# Fitting a nanobody to a CxxC motif-containing protein

A phenylalanine projects from a helix of the target, a CxxC motif-containing protein from Bacillota, offering an aromatic ring amid polar, charged and aliphatic neighbours.

Target: METKNYTCIVCPLSCQIALSIDNDEIIQVTGNTCRRGEEFARNEYKNPVRTLTTVVSLQNSEYRCLPVISDGSISKDKLMECLEFLKNIKVSAPVSGGDVIVEDILSTGVNIIAAKTIK

Starting nanobody: EVQLLESGGGEVQPGGSLRLSCAASGFTVSDYVMSWYRQAPGKQREWVSVINTEGDETYAESVKGRFTISRDNAKNTLYLQMSSLRAEDTAVYYCAKFAFTPSGTLHAYWGQGTLVTVKP

The predicted pose of the binder on its target:
């Protein structure tokens, strides 16, 4: 059993909500003052988002990899597919930091950008 | 002129098989990262599979073991062999070509789509 804590953003009270989790199942929700806070915390647990950071293959350079980062948050359940797709991408130097490498990756609405300049 | 034309969609029973084709013109399919996406009614477009210029294949988790992407360079055509079809596979399937723009951004170019319906 483990506990995950969230700060509710649904209303000005900013409740500290605790989820009790056993075998990936939410078994208890405490700390919310309303049902909307409980719903918020359950949704955050079920659909976490992350900034994607990884590398892609790089050509025409002494370096073999280009560091990349997403310019927004990607659903956790789509991260592995994004990583798998990016394994198939080869970028050619030169590249400037901030360049959009992949526009709207996997139809997520999020771009993948170069994290570093490589000449 | 770059064109992608999908075909091979239709109605099929659960557990059935279909092969989708994407005939390409204006470019050579083996020179580009090619991909299949799908969009079920009322849902966001979802990635299905990709094949890179070296022939490496990668699949979405939901289709691994059931779908196979391939290409025929002589016919300049991309394929998606679908087997063990399920109701949740019902969607319009799109062929995509990925190419870098002059600014260095990888951009997707889409076909018109072909409808696959898996009937109960």
């Amino acid at each position: 059993m483990e506990t995950k804590n969230y700060t509710c953003i649904v209303c000005p009270l900013s409740c500290q909500i605790a989820l009790s989790i056993d075998n990936d199942e939410i078994i208890q929700v405490t700390g919310n003052t309303c049902r909307r806070g409980e719903e918020f915390a359950r949704n955050e647990y079920k659909n976490p988002v992350r900034t994607l950071t990884t590398v892609v293959s790089l050509q025409n350079s002494e370096y073999r990899c280009l560091p990349v980062i997403s310019d927004g948050s990607i659903s956790k359940d789509k991260l592995m597919e994004c990583l798998e797709f990016l394994k198939n991408i080869k970028v050619s130097a030169p590249v400037s930091g901030g360049d959009v490498i992949v526009e709207d990756i996997l139809s997520t609405g999020v771009n993948i950008i170069a994290a570093k300049t490589i000449k | 002129e770059v064109q992608l034309l999908e075909s091979g969609g239709g109605e099929v029973q659960p557990g059935g098989s279909l092969r989708l084709s994407c005939a390409a013109s204006g470019f050579t399919v083996s020179d580009y990262v090619m991909s299949w996406y799908r969009q079920a009614p009322g849902k966001q477009r979802e990635w299905v599979s990709v094949i890179n210029t070296e022939g490496d294949e990668t699949y979405a988790e939901s289709v691994k073991g059931r779908f196979t992407i391939s290409r025929d360079n002589a016919k300049n055509t991309l394929y998606l062999q679908m087997s063990s079809l399920r109701a949740e596979d019902t969607a319009v399937y799109y062929c995509a070509k990925f190419a870098f723009t002059p600014s260095g951004t990888l951009h997707a170019y889409w076909g018109q789509g072909t409808l696959v319906t898996v009937k109960p």

That ring is the target's Phe85. Numbering is sequential along each chain, and every substitution is in the nanobody. All structures and outcomes here are computed, with no experiment behind them.

## Isoleucine in place of Val33

Val33, in the binding loop CDR1, only grazes the target's Asn88 and Ile89. What does isoleucine change?

Prediction: Binding is expected to be about the same, so the start remains the running best. Ile33 rests against the target's Phe85 and Asn88, but the binder's Leu106 loses touch with target Ile89, perhaps cancelling the gain.

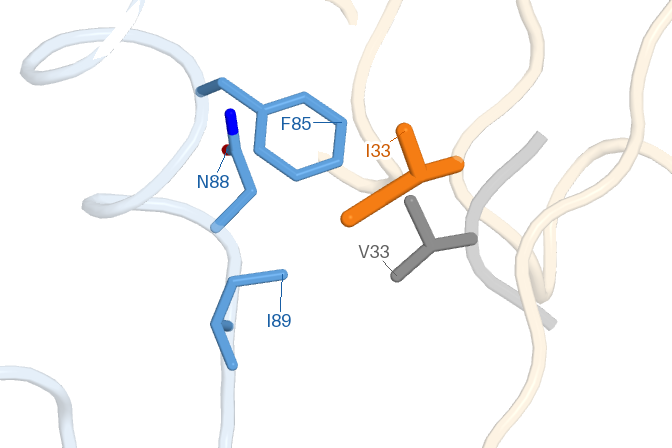
Isoleucine (orange) in place of Val33 (gray), with target Phe85, Asn88 and Ile89 in blue. Dashes in these pictures mark polar contacts in a single prediction; the text goes by what most predictions agree on, which may be fewer bonds.

## Serine in place of Thr58

Thr58 in CDR2 lies against the target's Glu84 and hydrogen-bonds to its Asn88. How does serine compare?

Prediction: This variant is expected to be a stronger binder and becomes the running best. Serine keeps those contacts and adds a hydrogen bond to the Glu84 backbone, while binder Val33 settles against target Ile89. Shedding a methyl group may let the hydroxyl approach the helix more closely.

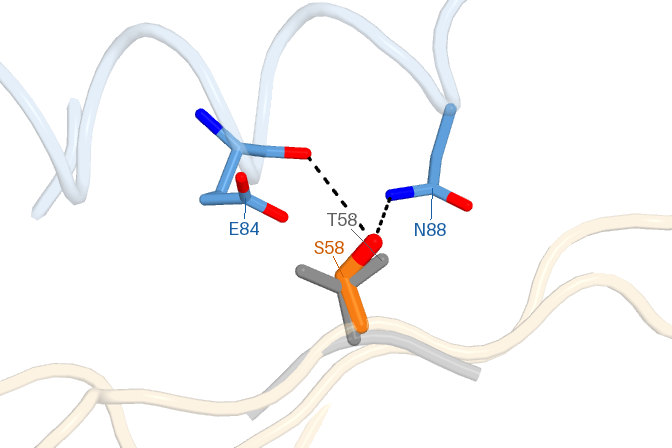
Serine in place of Thr58, with target Glu84 and Asn88.

## Threonine in place of Val50

Val50 in CDR2 presses against the target's Phe85 and Asn88. What happens with the similarly shaped threonine?

Prediction: A much weaker binder is expected, with no reliable placement on the target. Swapping a methyl for a hydroxyl probably buries a polar group beside the ring.

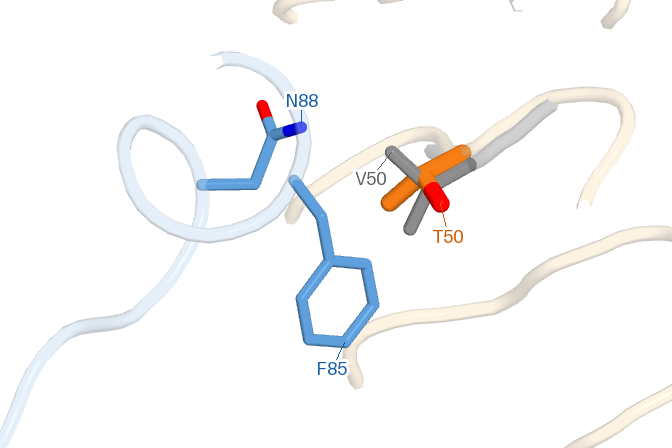
Threonine in place of Val50, with target Phe85 and Asn88.

## Glutamate in place of Asp56

Asp56 in CDR2 just brushes the target's Asn88. Does a longer acid matter?

Prediction: Expected binding hardly moves, and Asp56 stays. Glutamate only skims the target's Asn88 and Lys90, although binder Glu54 gains packing against that lysine. The position seems peripheral.

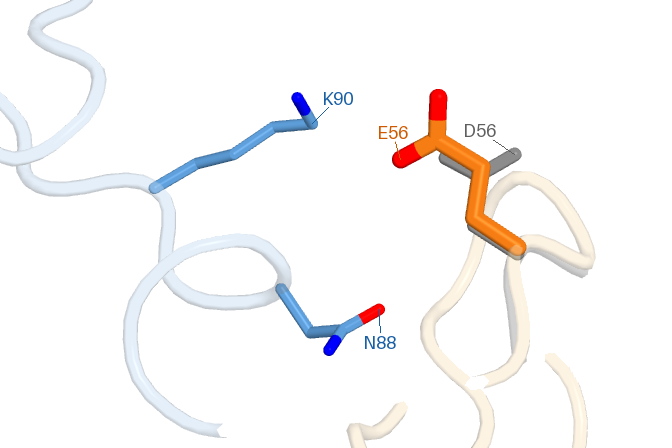
Glutamate in place of Asp56, with target Asn88 and Lys90.

## Tyrosine in place of Phe98

Phe98 in CDR3 meets the target's Phe85. What does tyrosine's extra hydroxyl do?

Prediction: It is expected to give a stronger binder, and Tyr98 joins Ser58 in the running best. The ring contact persists, while Ser58 loses its bond to the target's Glu84 backbone and binder Phe100 leaves target Lys90. These contacts do not explain the gain.

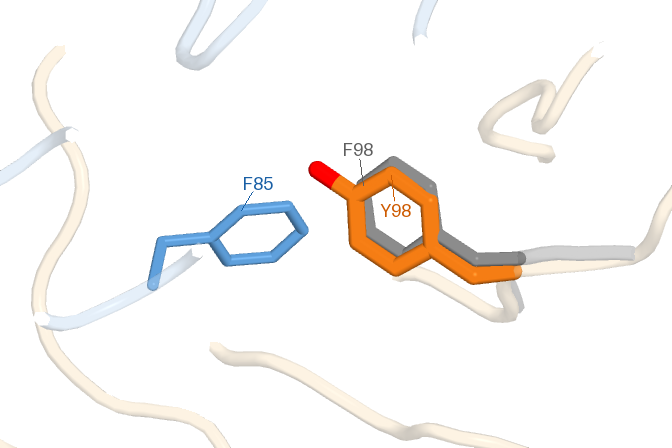
Tyrosine in place of Phe98, with target Phe85.

## Aspartate in place of Tyr98

The binder's Tyr98 now sits against the target's Phe85. How does aspartate fare there?

Prediction: The variant is expected to be a far weaker binder, and no dependable complex emerges. A short, charged side chain is probably a poor partner for a nonpolar ring.

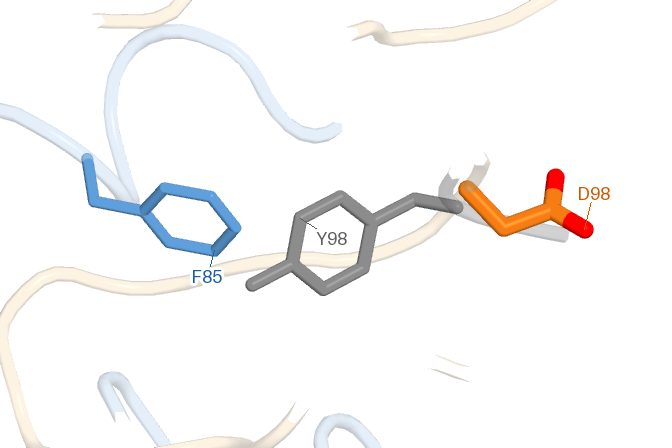
Aspartate in place of Tyr98, laid onto the earlier design's pose, with target Phe85.

## Isoleucine in place of Glu54

Glu54 in CDR2 forms a salt bridge with the target's Lys90. What follows if it becomes isoleucine?

Prediction: A weaker binder is expected. Ile54 makes no lasting contact with the target, so the missing charge pair is the likely cost.

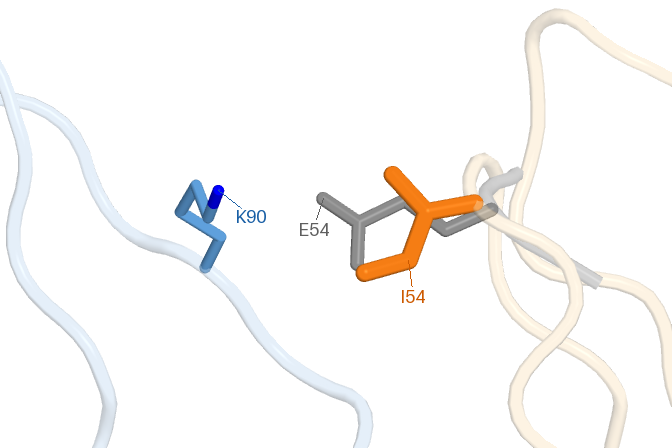
Isoleucine in place of Glu54, with target Lys90.

## Aspartate in place of Glu54

What if the binder's Glu54, paired with target Lys90, is shortened to aspartate?

Prediction: This should be a comparable binder by computation, and Glu54 stays. The salt bridge survives, binder Ser58 regains its bond to the target's Glu84 backbone, and binder Asn52 loses its bond to target Asn88. Charge appears to matter more than length here.

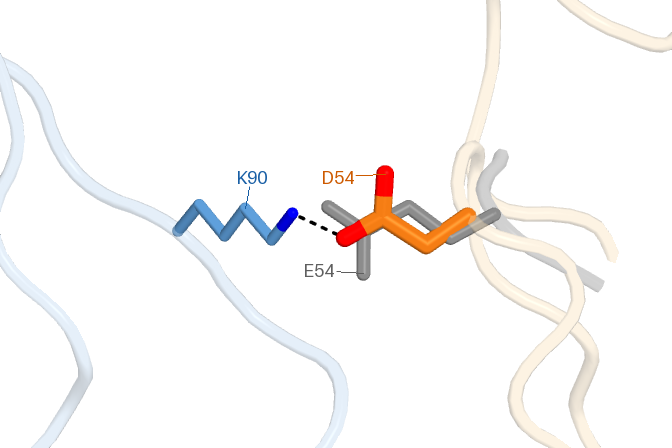
Aspartate in place of Glu54, with target Lys90.

## Glutamine in place of Asn52

Asn52 in CDR2 touches and hydrogen-bonds to the target's Asn88. How does a longer amide behave?

Prediction: Glutamine is expected to make a much weaker binder. It still touches Asn88, but neither it nor Ser58 hydrogen-bonds there. The binder's Val50 parts from Asn88 and its Trp47 from target Glu84, while its Tyr37 and Glu61 reach target Ser107 and Glu81, respectively. The extra length seems to shift the whole interface.

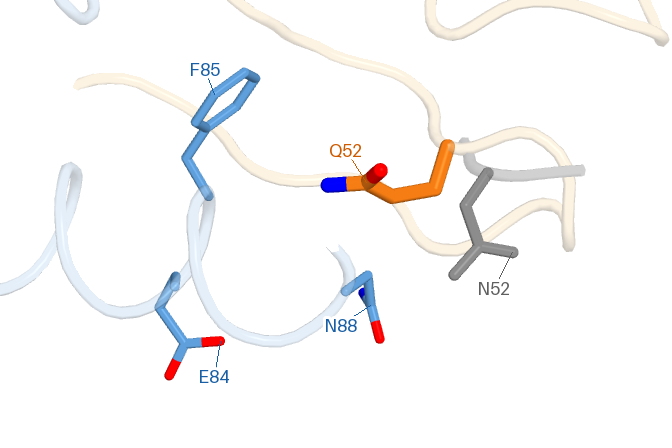
Glutamine in place of Asn52, with target Glu84, Phe85 and Asn88.

## Isoleucine in place of Leu106

The binder's Leu106, in CDR3, nestles among the target's Phe85, Ile89 and Val102, and its backbone hydrogen-bonds to that of target Ile101 and Glu103. What does its isomer do?

Prediction: A far weaker binder is expected, and its position on the target is uncertain. Branching next to the backbone may spoil the packing or the backbone pairing.

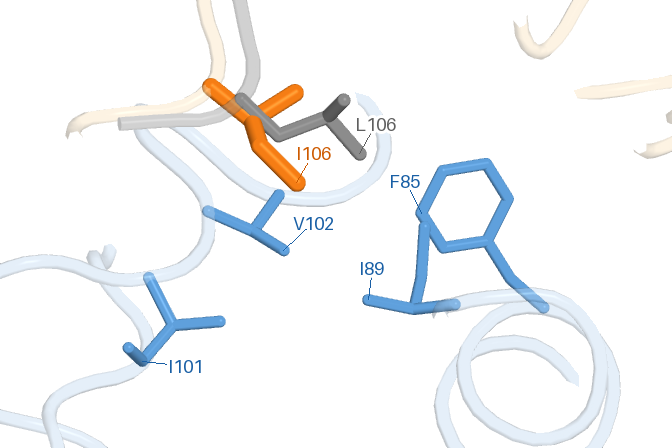
Isoleucine in place of binder Leu106, with target Phe85, Ile89, Ile101 and Val102.

## Threonine in place of Ser58

The binder's Ser58 contacts the target's Glu84 and hydrogen-bonds to its Asn88. With Tyr98 present, what does restoring threonine do?

Prediction: The variant is expected to be a much weaker binder. Thr58 keeps the Glu84 contact but loses the hydrogen bond, and the binder's Trp47 and Val50 part from Glu84 and Asn88, respectively. Binder Glu61 gains a bond to target Glu81, and binder Phe100 returns to target Lys90. The methyl group may crowd the helix, consistent with the earlier comparison.

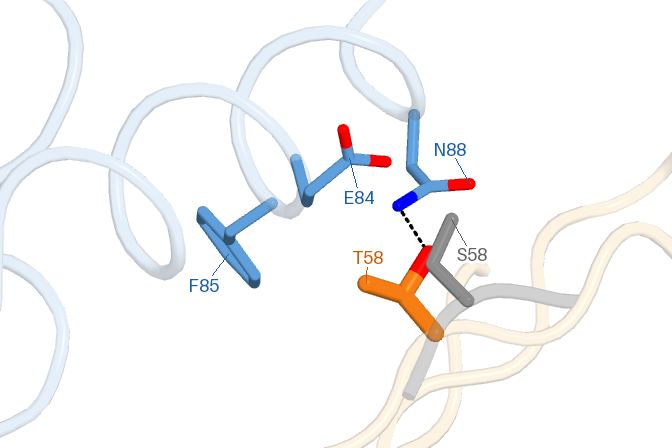
Threonine in place of Ser58, with target Glu84, Phe85 and Asn88.

## Phenylalanine in place of Glu54

The binder's Glu54 pairs with the target's Lys90. How does an aromatic ring compare?

Prediction: Phenylalanine is expected to yield a far weaker binder. It lies against Lys90, but that packing apparently cannot replace the salt bridge.

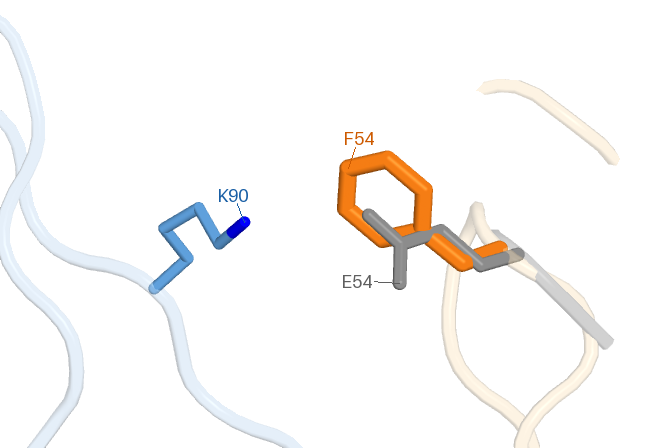
Phenylalanine in place of Glu54, with target Lys90.

## Histidine in place of Asn52

The binder's Asn52 hydrogen-bonds to the target's Asn88. What about histidine, another donor and acceptor?

Prediction: A much weaker binder is expected, with no trustworthy bound arrangement. Together with glutamine, this suggests that the position needs asparagine's size and geometry as well as its polarity.

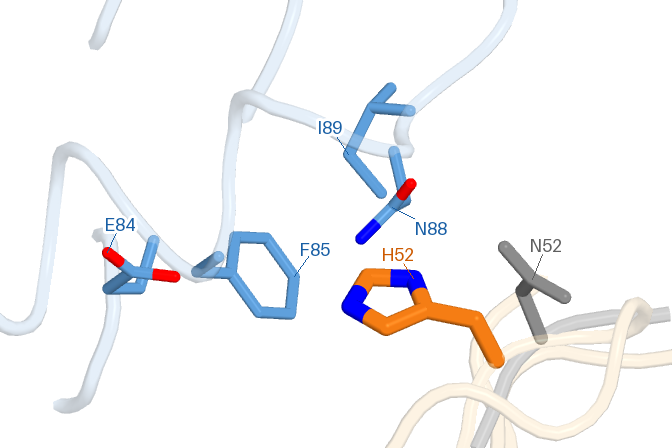
Histidine in place of Asn52, with target Glu84, Phe85, Asn88 and Ile89.

## Valine in place of Leu106

The binder's Leu106 lies among the target's Phe85, Ile89 and Val102. How does the smaller valine fare?

Prediction: This variant is expected to be a far weaker binder and cannot be placed with confidence. Valine shares isoleucine's early branch and lacks leucine's reach, so shape probably counts as well as hydrophobicity.

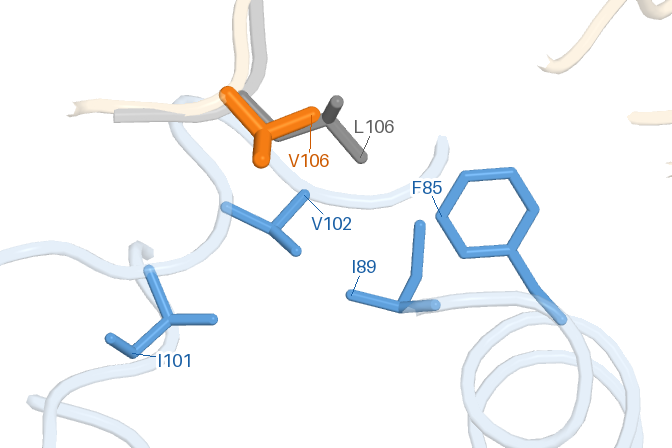
Valine in place of binder Leu106, with target Phe85, Ile89, Ile101 and Val102.

## Arginine in place of His107

His107 in CDR3 hydrogen-bonds to the target's Glu103. What changes with arginine?

Prediction: A much stronger binder is expected, and Arg107 enters the running best. It lies along Glu103 and forms a salt bridge with it. Arginine's reach and steady positive charge likely suit this acid better than mostly neutral histidine.

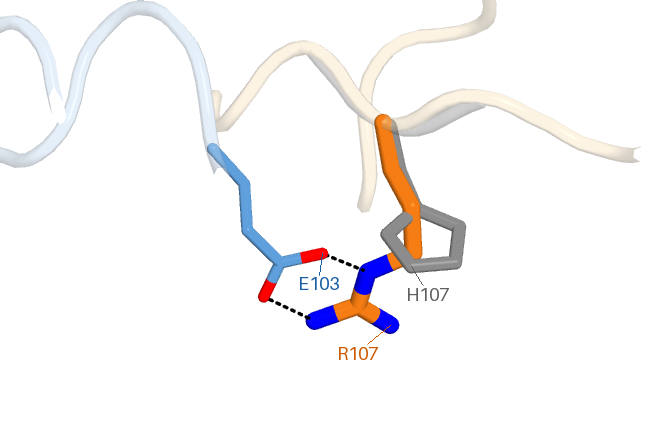
Arginine in place of His107, with target Glu103.

## Valine in place of Tyr98

The binder's Tyr98 rests on the target's Phe85. What does a small nonpolar side chain do there?

Prediction: Valine is expected to give a much weaker binder, so Tyr98 stays. Val98 still touches Phe85, but binder Thr105 loses its hydrogen bond to the target's Val100 backbone. An aromatic ring may help hold CDR3 in position.

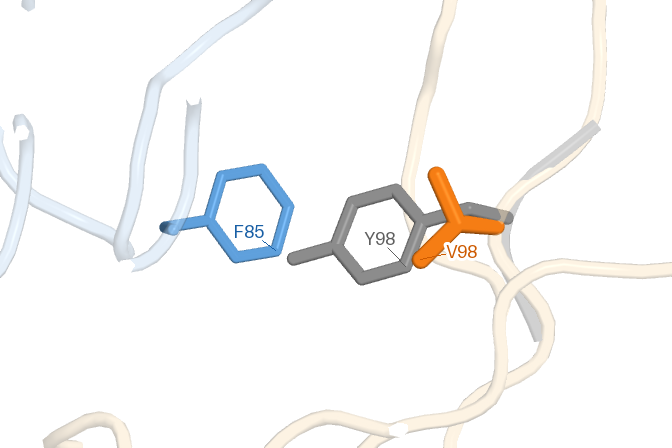
Valine in place of Tyr98, with target Phe85.

## What this target wants from a binder

The best design overall has serine in place of Thr58, tyrosine in place of Phe98 and arginine in place of His107. Its interface is confidently modelled, and it is expected to be a much stronger binder than the start.

Final nanobody: EVQLLESGGGEVQPGGSLRLSCAASGFTVSDYVMSWYRQAPGKQREWVSVINTEGDESYAESVKGRFTISRDNAKNTLYLQMSSLRAEDTAVYYCAKYAFTPSGTLRAYWGQGTLVTVKP

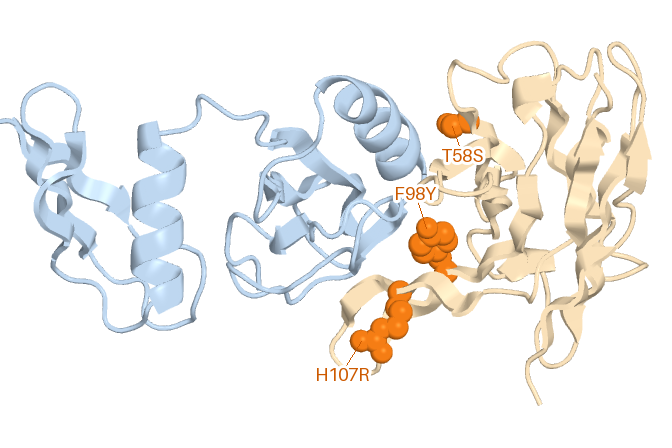
The final complex, with the target pale blue, the binder pale orange and the substituted side chains as orange spheres.

Around the target's Phe85 and Ile89, the predictions favor closely fitted nonpolar surfaces from the binder: valine at 50, an aromatic ring at 98, preferably tyrosine, and leucine at 106, whose backbone pairs with the target's loop. The framework's Tyr37 and Trp47 also contact the target, though neither is varied.

Beside the target's Asn88, they favor compact hydrogen-bonding partners, the binder's Asn52 and Ser58. They also favor complementary charges, with an acid at binder position 54 for target Lys90 and arginine at 107 for target Glu103.

In the binder, the predictions argue against a hydroxyl at 50, extra bulk at 52 or 58, nonpolar residues at 54, small side chains at 98 and branching next to the backbone at 106.